# Nanobody mutations against a bacterial DUF4262 domain-containing protein

Target, a bacterial DUF4262 domain-containing protein: MIDPTVIDNKLQDDIKNFGLQVLYIMEDEQGPGFSYSIGLYESYGHPEIIMVGLKQDLMHTLINNMAYDIKDGKVFIPFKYEADILDDFECYFVEVEKSNYDAYVGQAQKYYKRDGFPLLQCIYPTVKGIYPWEDEWPESIKDLQPILGPLK

Starting nanobody, numbered sequentially along the chain: QVQLQESGGGLVQAGGSLRLSCAASGGTSSIGVMGWFRQAPGKEREFVAASDWGFGSTYYADSVRGRFTISRDNAKNTVYLEMNSLKPEDTAVYYCAASELLLLSDNFKKRAEFWGQGTQVTVSS

Computed backbone of the complex, before any changes:
């Protein structure tokens, strides 16, 4: 019996036609919901992008907005604050450690056939500009946005 | 300390309309997402609608989509819920909720930090 290694036609068509597909994983008892891209690396030589803890539609919009900018030549750099994703607020990017790939980006691993693609997490603040690693990060959302790699 | 105060509840006939208000005070710089939940007798509190600060996006439960409209006046730190075409099943205590989150999370009920005391809405048939 042979396991299929055939890439999903929908996924492959989306990457060909749009440069990426954005996948959503629903919240469960192990963690908050998240979305990530597949195709940014193949299409543009840019790391894939993951966001955690927002509504599906919001993460979909934000990742596609970044993809549009990437198509136009924008390069998001790890360990840097980026002002052009949110109005009046900055996002922070970290490289996602390979040890987190199995838990988060299985369909990208299947598409790229292992962990041979870079992945960035786009991290957003509270309305006060507080980030998840800061002491003032609200208790009610303490686990909403796990940080998936080193901060520097 | 953030405080939320709902107003505008009451008794209304089926098919009627009602407008709820929720005014925030105390530490209002801590308020990003604001929204509404409701709890009917014997049921769990359920999401109704929310508005975020970051995009100005609005979100609705399927049961109220097309009948309810949420709006927000950031200068007054007030959120409104216009309820039209009301049905007896809309009868509930309506609660205002808020969070420091800039954008709506995927479980706002769990993540909301601030809650009002609730206002009763009763829709008679």
């Amino acid at each position: 019996m042979i396991d299929p290694t055939v890439i999903d036609n929908k996924l492959q068509d989306d990457i060909k036609n749009f440069g990426l597909q954005v996948l959503y994983i629903m919240e469960d008892e192990q963690g908050p919901g998240f979305s990530y891209s597949i195709g940014l690396y193949e299409s543009y030589g840019h790391p894939e992008i993951i966001m955690v803890g927002l509504k599906q539609d919001l993460m979909h919009t934000l990742i596609n907005n970044m993809a549009y900018d990437i198509k136009d030549g924008k390069v998001f750099i790890p360990f840097k604050y980026e002002a052009d994703i949110l109005d009046d607020f900055e996002c922070y990017f970290v490289e996602v450690e390979k040890s987190n790939y199995d838990a988060y980006v299985g369909q990208a691993q299947k598409y790229y056939k292992r962990d041979g693609f870079p992945l960035l997490q786009c991290i957003y603040p509270t309305v006060k500009g507080i980030y998840p690693w800061e002491d003032e990060w609200p208790e009610s959302i303490k686990d909403l946005q796990p940080i998936l790699g080193p901060l520097k | 300390q953030v405080q939320l105060q709902e107003s505008g509840g009451g008794l209304v006939q089926a098919g009627g309309s009602l407008r709820l208000s929720c005014a925030a005070s105390g530490g209002t710089s801590s308020i990003g997402v604001m929204g509404w939940f409701r709890q009917a007798p014997g049921k769990e509190r359920e999401f109704v609608a929310a508005s975020d600060w970051g995009f100005g996006s609005t979100y609705y439960a399927d049961s109220v989509r097309g009948r309810f409209t949420i709006s927000r006046d950031n200068a007054k730190n007030t959120v409104y819920l216009e309820m039209n075409s009301l049905k007896p099943e809309d009868t509930a205590v309506y609660y205002c909720a808020a969070s420091e989150l800039l954008l709506l999370s995927d479980n706002f009920k769990k993540r909301a930090e601030f809650w009002g005391q609730g206002t009763q809405v009763t829709v008679s048939s």

All structures and outcomes here are computed predictions, and none was confirmed by experiment.

## L103W/S105E

L103W/S105E ranked far below the starting nanobody, which remained the working design. In the binder's CDR3, L103 had rested against target L54 and L58, and S105 against target L144. The mutant could not be placed reliably on the target. A bulky indole or a charge beside these leucines could have been responsible.

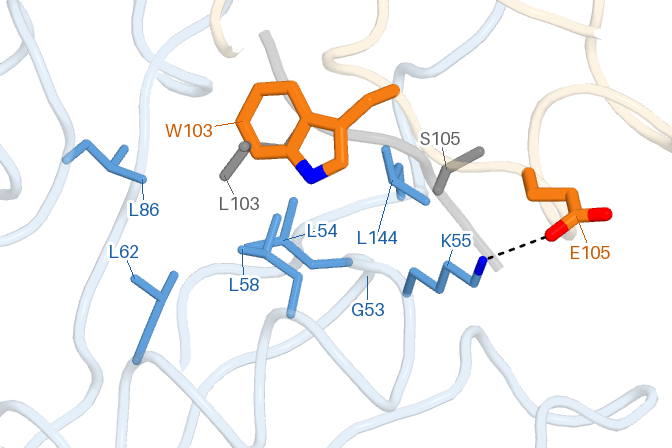
L103W/S105E near target L54, L58 and L144, with old side chains in gray, new ones in orange and target residues in blue. Here and below, any dashes link polar atoms that lie close in one sampled model; a bond that most other predictions lack is treated as absent in the text.

## L101Y/S105Y

L101Y/S105Y gave a large predicted loss. Binder L101 had made hydrophobic contact with target I141 and L144, the latter shared with binder S105. No dependable pose emerged, perhaps because aromatic rings crowded a patch previously met by smaller side chains.

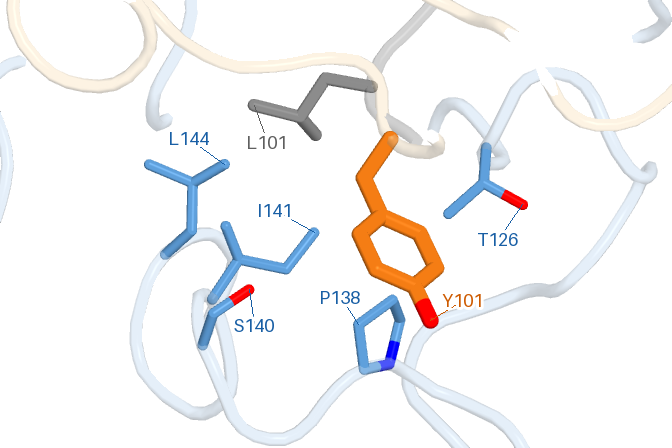
L101Y beside target T126, P138, I141 and L144.

## D52Y/L104F

D52Y/L104F also ranked much lower. D52, in CDR2, had only grazed target L58, while CDR3's L104 lay against target K55 and formed a backbone-to-backbone hydrogen bond with it. The mutant's placement was uncertain. Either ring might have disturbed that close approach of the main chains.

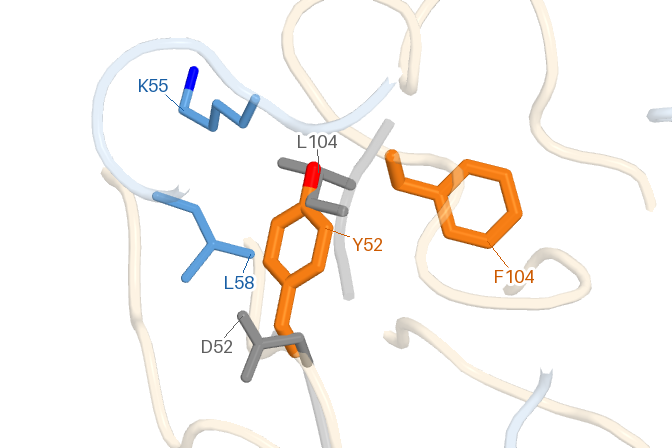
D52Y/L104F with target K55 and L58.

## S57D/L102I/L104I

S57D/L102I/L104I produced a predicted loss. Binder S57, in CDR2, had no consistent partner, but CDR3's L102 had touched target F89 and V127, and binder L104 target K55. No reliable pose remained. Isoleucine keeps leucine's hydrophobicity but branches nearer the backbone, so shape may have mattered, although the added charge could not be excluded.

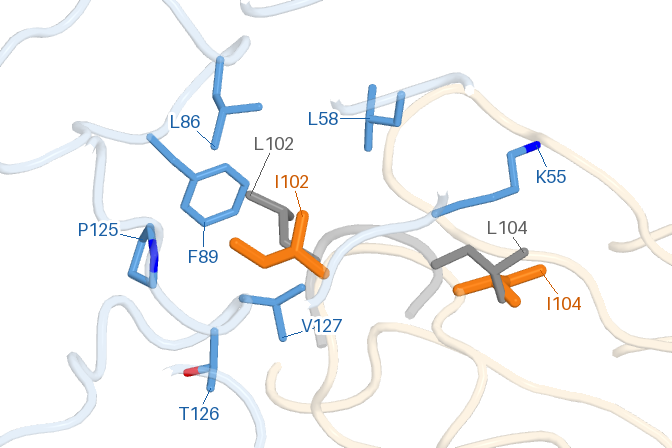
L102I/L104I among target K55, F89 and V127.

## S29Y/G32Y/E100N

With S29Y/G32Y/E100N, the ranking fell sharply. CDR1's S29 and G32 had only skirted target V127. CDR3's E100 had shared a backbone hydrogen bond with V127 and leaned on target K128 and P138. The mutant found no trustworthy position, possibly because the tyrosines obstructed this loop or asparagine lacked glutamate's reach.

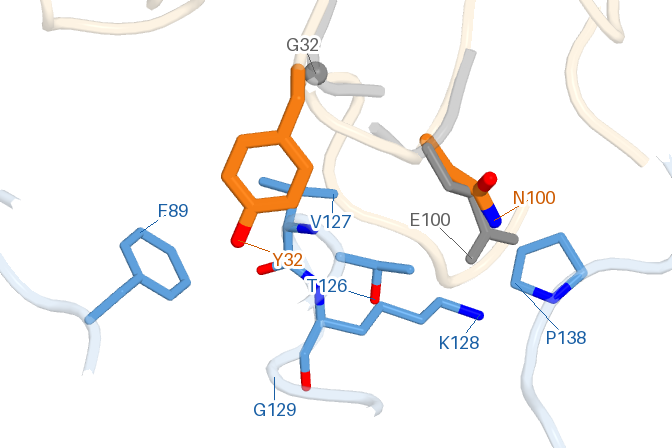
G32Y/E100N laid onto the earlier design's pose, near target V127, K128 and P138.

## L102Y/S105W

L102Y/S105W ranked far lower. It put large aromatics where binder L102 had met target F89 and V127 and binder S105 had met target L144. The pose became uncertain, again suggesting limited room around this stretch of CDR3.

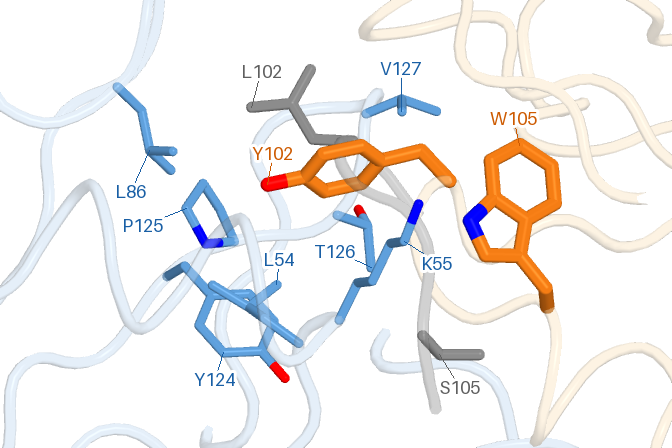
L102Y/S105W near target L54, K55, P125 and V127.

## I31V/L102W/L104W

A large predicted loss followed I31V/L102W/L104W. CDR1's I31 had scarcely reached target V127, whereas binder L102 and L104 had settled against target F89, V127 and K55. With no reliable pose to inspect, the tryptophans seemed likelier causes than the small trim at 31.

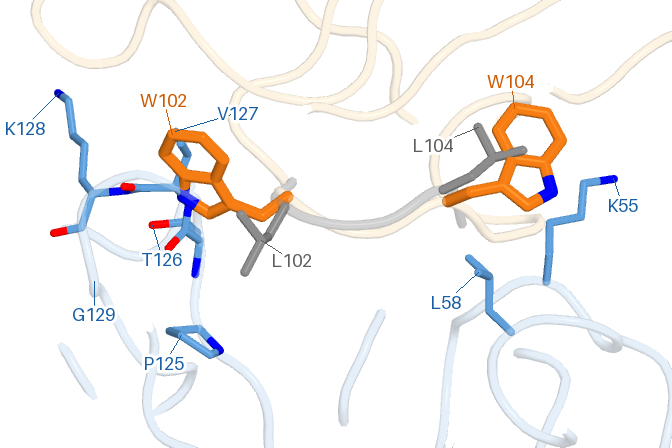
L102W/L104W laid onto the earlier design's pose, with target K55, L58 and V127.

## F55G/R111T

F55G/R111T brought a large predicted gain and became the working design. CDR2's F55 had covered target L58 and L62, while glycine made no lasting contact. CDR3's R111 had lain along target I141 and L144, and threonine retained only I141. Binder E100 also stopped leaning on target K128.

These lost contacts did not explain the gain. Removing the ring may have relieved strain, or removing the charge may have suited the hydrophobic patch, but neither mutation was tested alone.

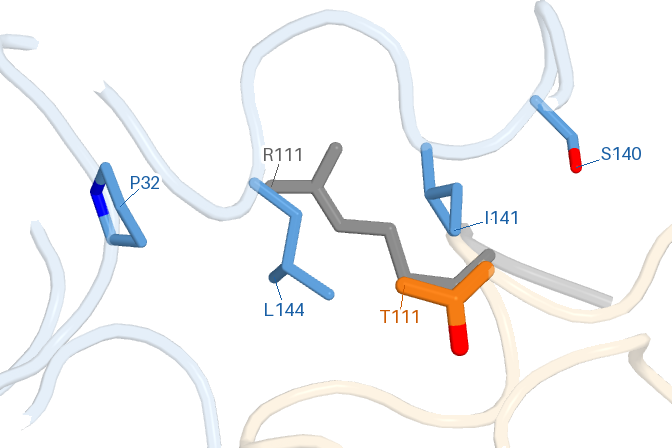
R111T beside target S140, I141 and L144.

## L101I/L103P

L101I/L103P ranked far below the new working design. Binder L101 had contacted target I141 and L144, and binder L103 target L54 and L58. The mutant had no dependable pose. Proline restricts the backbone and may have distorted the loop next to binder L104's hydrogen bond.

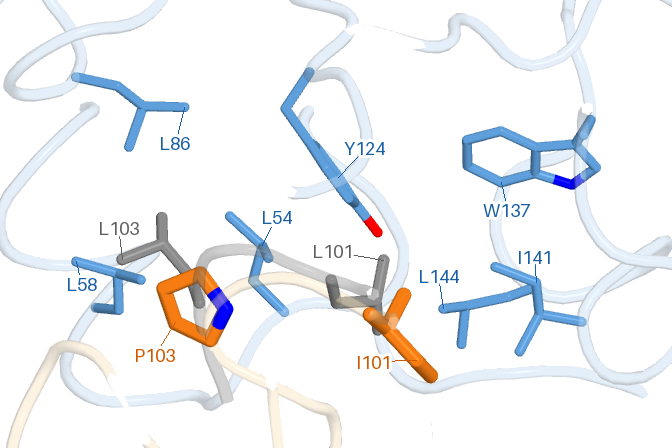
L101I/L103P among target L54, L58, I141 and L144.

## S29F/L101I

S29F/L101I was another large predicted loss. Binder I101 kept leucine's partners, target I141 and L144, while binder F29 lost serine's faint contact with target V127 and K128. Binder S30 and E100 gained contact with K128, including a salt bridge from E100, but binder N107 and E113 no longer rested against target E27 and S140, respectively.

The new salt bridge did not rescue the mutant. Because I101 allowed a pose here, proline became the likelier reason for the previous mutant's lack of one.

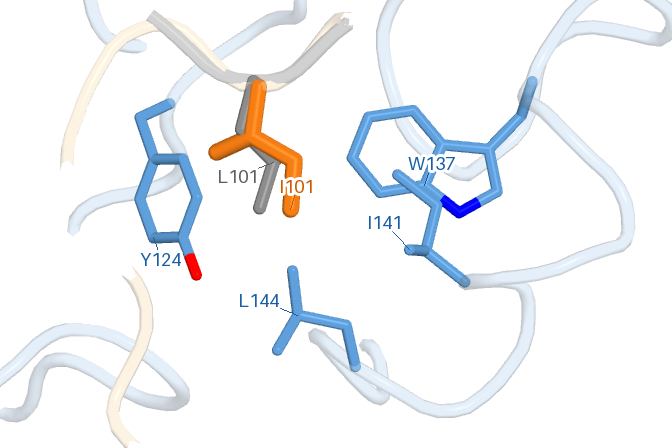
L101I with target Y124, W137, I141 and L144.

## Y59H/T111Y

Y59H/T111Y ranked higher, and both mutations were carried forward. In CDR2, Y59 had touched target K55 and L58, while histidine kept only L58. Binder Y111 reached target L144 as well as I141, threonine's partner. Covering this hydrophobic pair with an uncharged ring plausibly helped, though histidine's share was unknown.

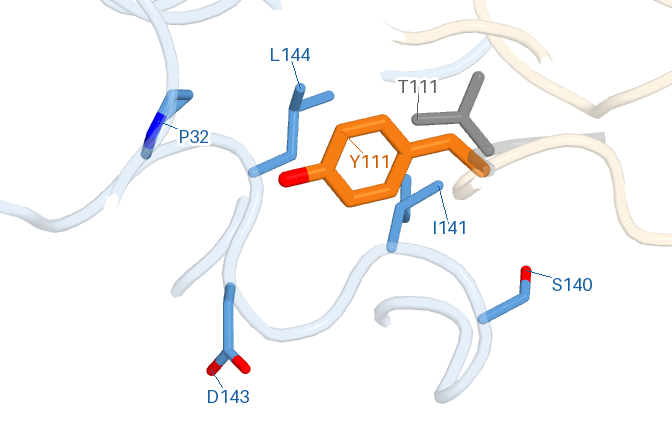
T111Y near target P32, I141 and L144.

## D52L/D106E

D52L/D106E ranked much lower than the working design. CDR3's D106 had touched target K55 while sitting near the like-charged target E27. Glutamate avoided that proximity and formed a salt bridge with K55. However, binder L52 lost aspartate's marginal contact with target L58, and binder W53 came away from target F89 and V127. Losing that hydrophobic contact may have outweighed the better charge pairing.

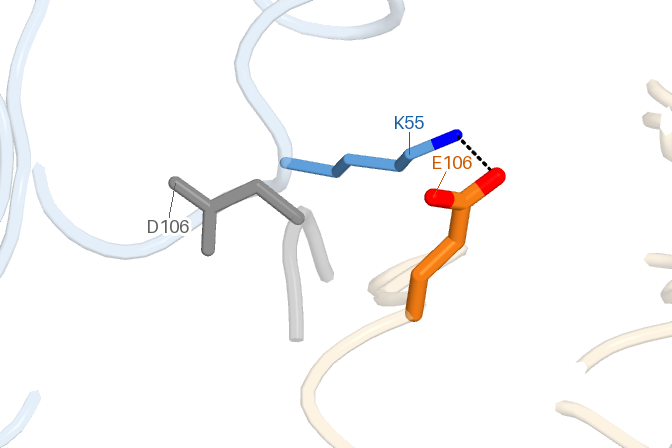
D106E beside target K55, with the old binder laid onto the new pose.

## L101M/S105A/D106G

L101M/S105A/D106G gave a predicted gain and became the working design. Binder M101 kept target I141 and L144 and also reached target Y124. Binder A105 gave up serine's hydrogen bond to the backbone of target G53, leaving only light contacts. Binder G106 lost aspartate's contact with target K55 but shed the charge near target E27, and its backbone hydrogen-bonded to G53.

Methionine's flexible reach and glycine's neutral, pliable backbone both offered explanations, which this mutant could not separate.

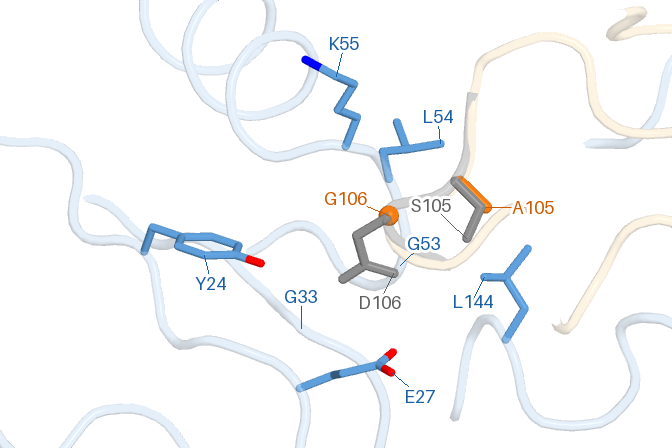
S105A/D106G near target E27, G53, K55 and L144.

## G32P/L103V

The ranking dropped steeply with G32P/L103V. Binder G32 had been at the edge of target V127, and binder L103 against target L54. The mutant could not be positioned with confidence. Proline may have reshaped CDR1, or the shorter valine may have fallen short of L54.

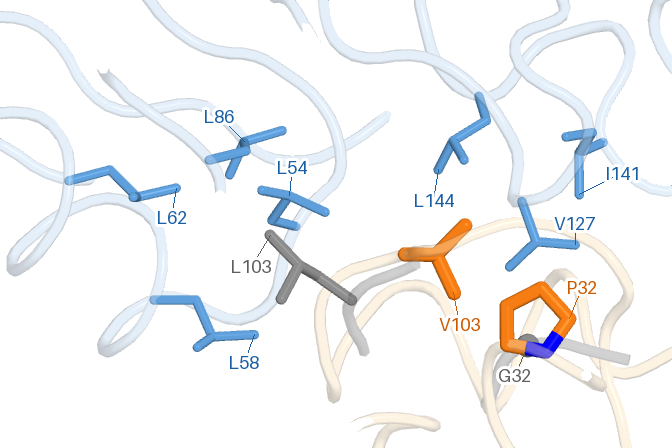
G32P/L103V laid onto the earlier design's pose, with target L54, L58 and V127.

## A105S/Y111N

A105S/Y111N ranked about level with the working design and was not adopted. Binder S105 made firmer contact with target L144 than alanine had. Binder N111 kept target I141 and lost L144, but formed hydrogen bonds with target S140. Binder W53 gained target D88, while binder M101 lost target Y124. Polar contacts apparently could offset some hydrophobic coverage, so a ring at 111 was not essential.

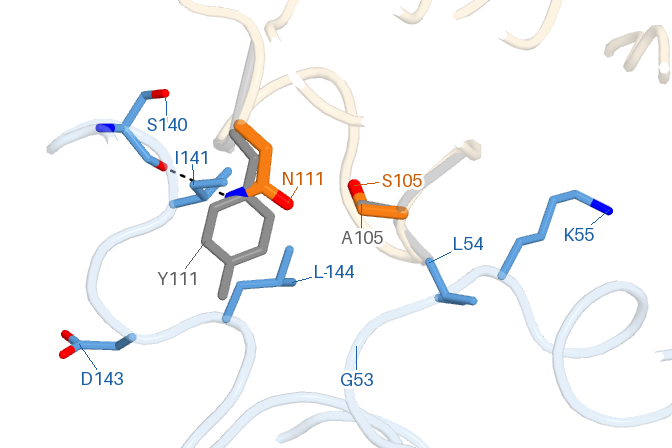
A105S/Y111N near target S140, I141 and L144.

## A105G/G106T/Y111N

A105G/G106T/Y111N led to a large predicted loss. No reliable pose replaced the one in which binder A105 brushed target G53 through K55, binder G106 bonded to G53, and binder Y111 covered target I141 and L144. Since N111 had just been tolerated, suspicion fell on the other mutations: glycine at 105 may have loosened the loop, or branched threonine at 106 may have hindered its approach to G53.

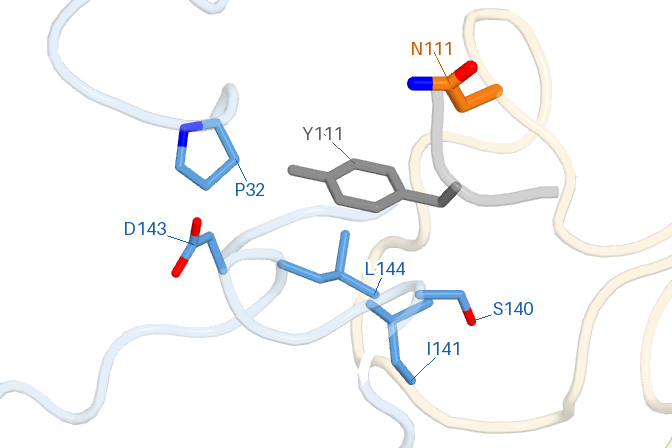
Y111N laid onto the earlier design's pose, beside target S140, I141 and L144.

## H59F/M101T/N107K

H59F/M101T/N107K ranked far lower, and its placement was uncertain. In the working design, binder H59 had touched target K55 and L58, binder M101 had spanned target Y124, I141 and L144, and binder N107 had hydrogen-bonded to target E27. Short, polar threonine probably suited the hydrophobic patch poorly. Lysine might have paired with E27, but any benefit was hidden in this combination.

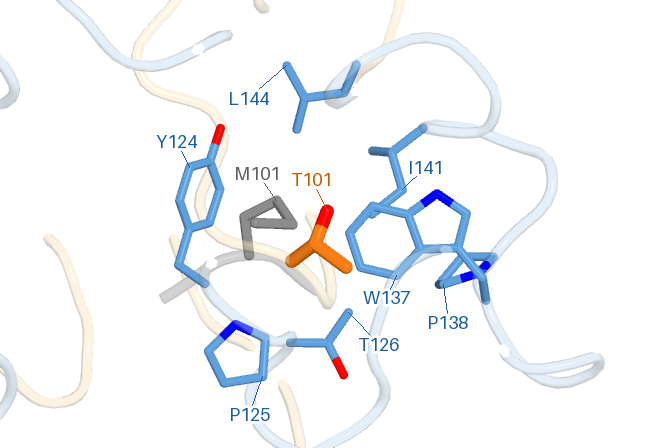
M101T laid onto the earlier design's pose, among target Y124, I141 and L144.

## What the predictions favor

The best design came from the L101M/S105A/D106G mutant and carried F55G/Y59H/L101M/S105A/D106G/R111Y overall. It ranked far above the start, with a confidently predicted interface.

Final sequence: QVQLQESGGGLVQAGGSLRLSCAASGGTSSIGVMGWFRQAPGKEREFVAASDWGGGSTHYADSVRGRFTISRDNAKNTVYLEMNSLKPEDTAVYYCAASEMLLLAGNFKKYAEFWGQGTQVTVSS

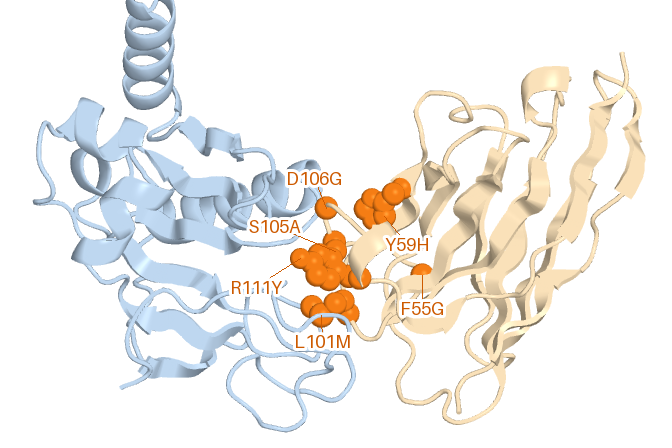
The whole final complex, with the target pale blue, the binder pale orange and side chains that differ from the start as orange spheres.

The predictions favor an interface carried by CDR3, with flexible aliphatic side chains at its center: methionine at 101 against target Y124, I141 and L144, and leucines at 102 against target F89 and P125 through V127, at 103 against target L54, and at 104 against target K55. Backbone hydrogen bonds join binder E100, L104 and G106 to target V127, K55 and G53, respectively.

Around this core, they favor alanine or serine at 105, glycine at 106, and an uncharged residue at 111 that reaches target I141. Binder N107 and E113 supply hydrogen bonds to target E27 and S140. In CDR2, the best design kept W53 on target F89 and V127, H59 on target K55 and L58, and glycine at 55.

The predictions argue against aromatics or beta-branched residues at binder 101 through 104, large side chains at 105, and rings or proline at 29 and 32. New salt bridges did not rescue mutants that lost other contacts. Every mutant combined mutations, so these preferences remain inferences about individual positions.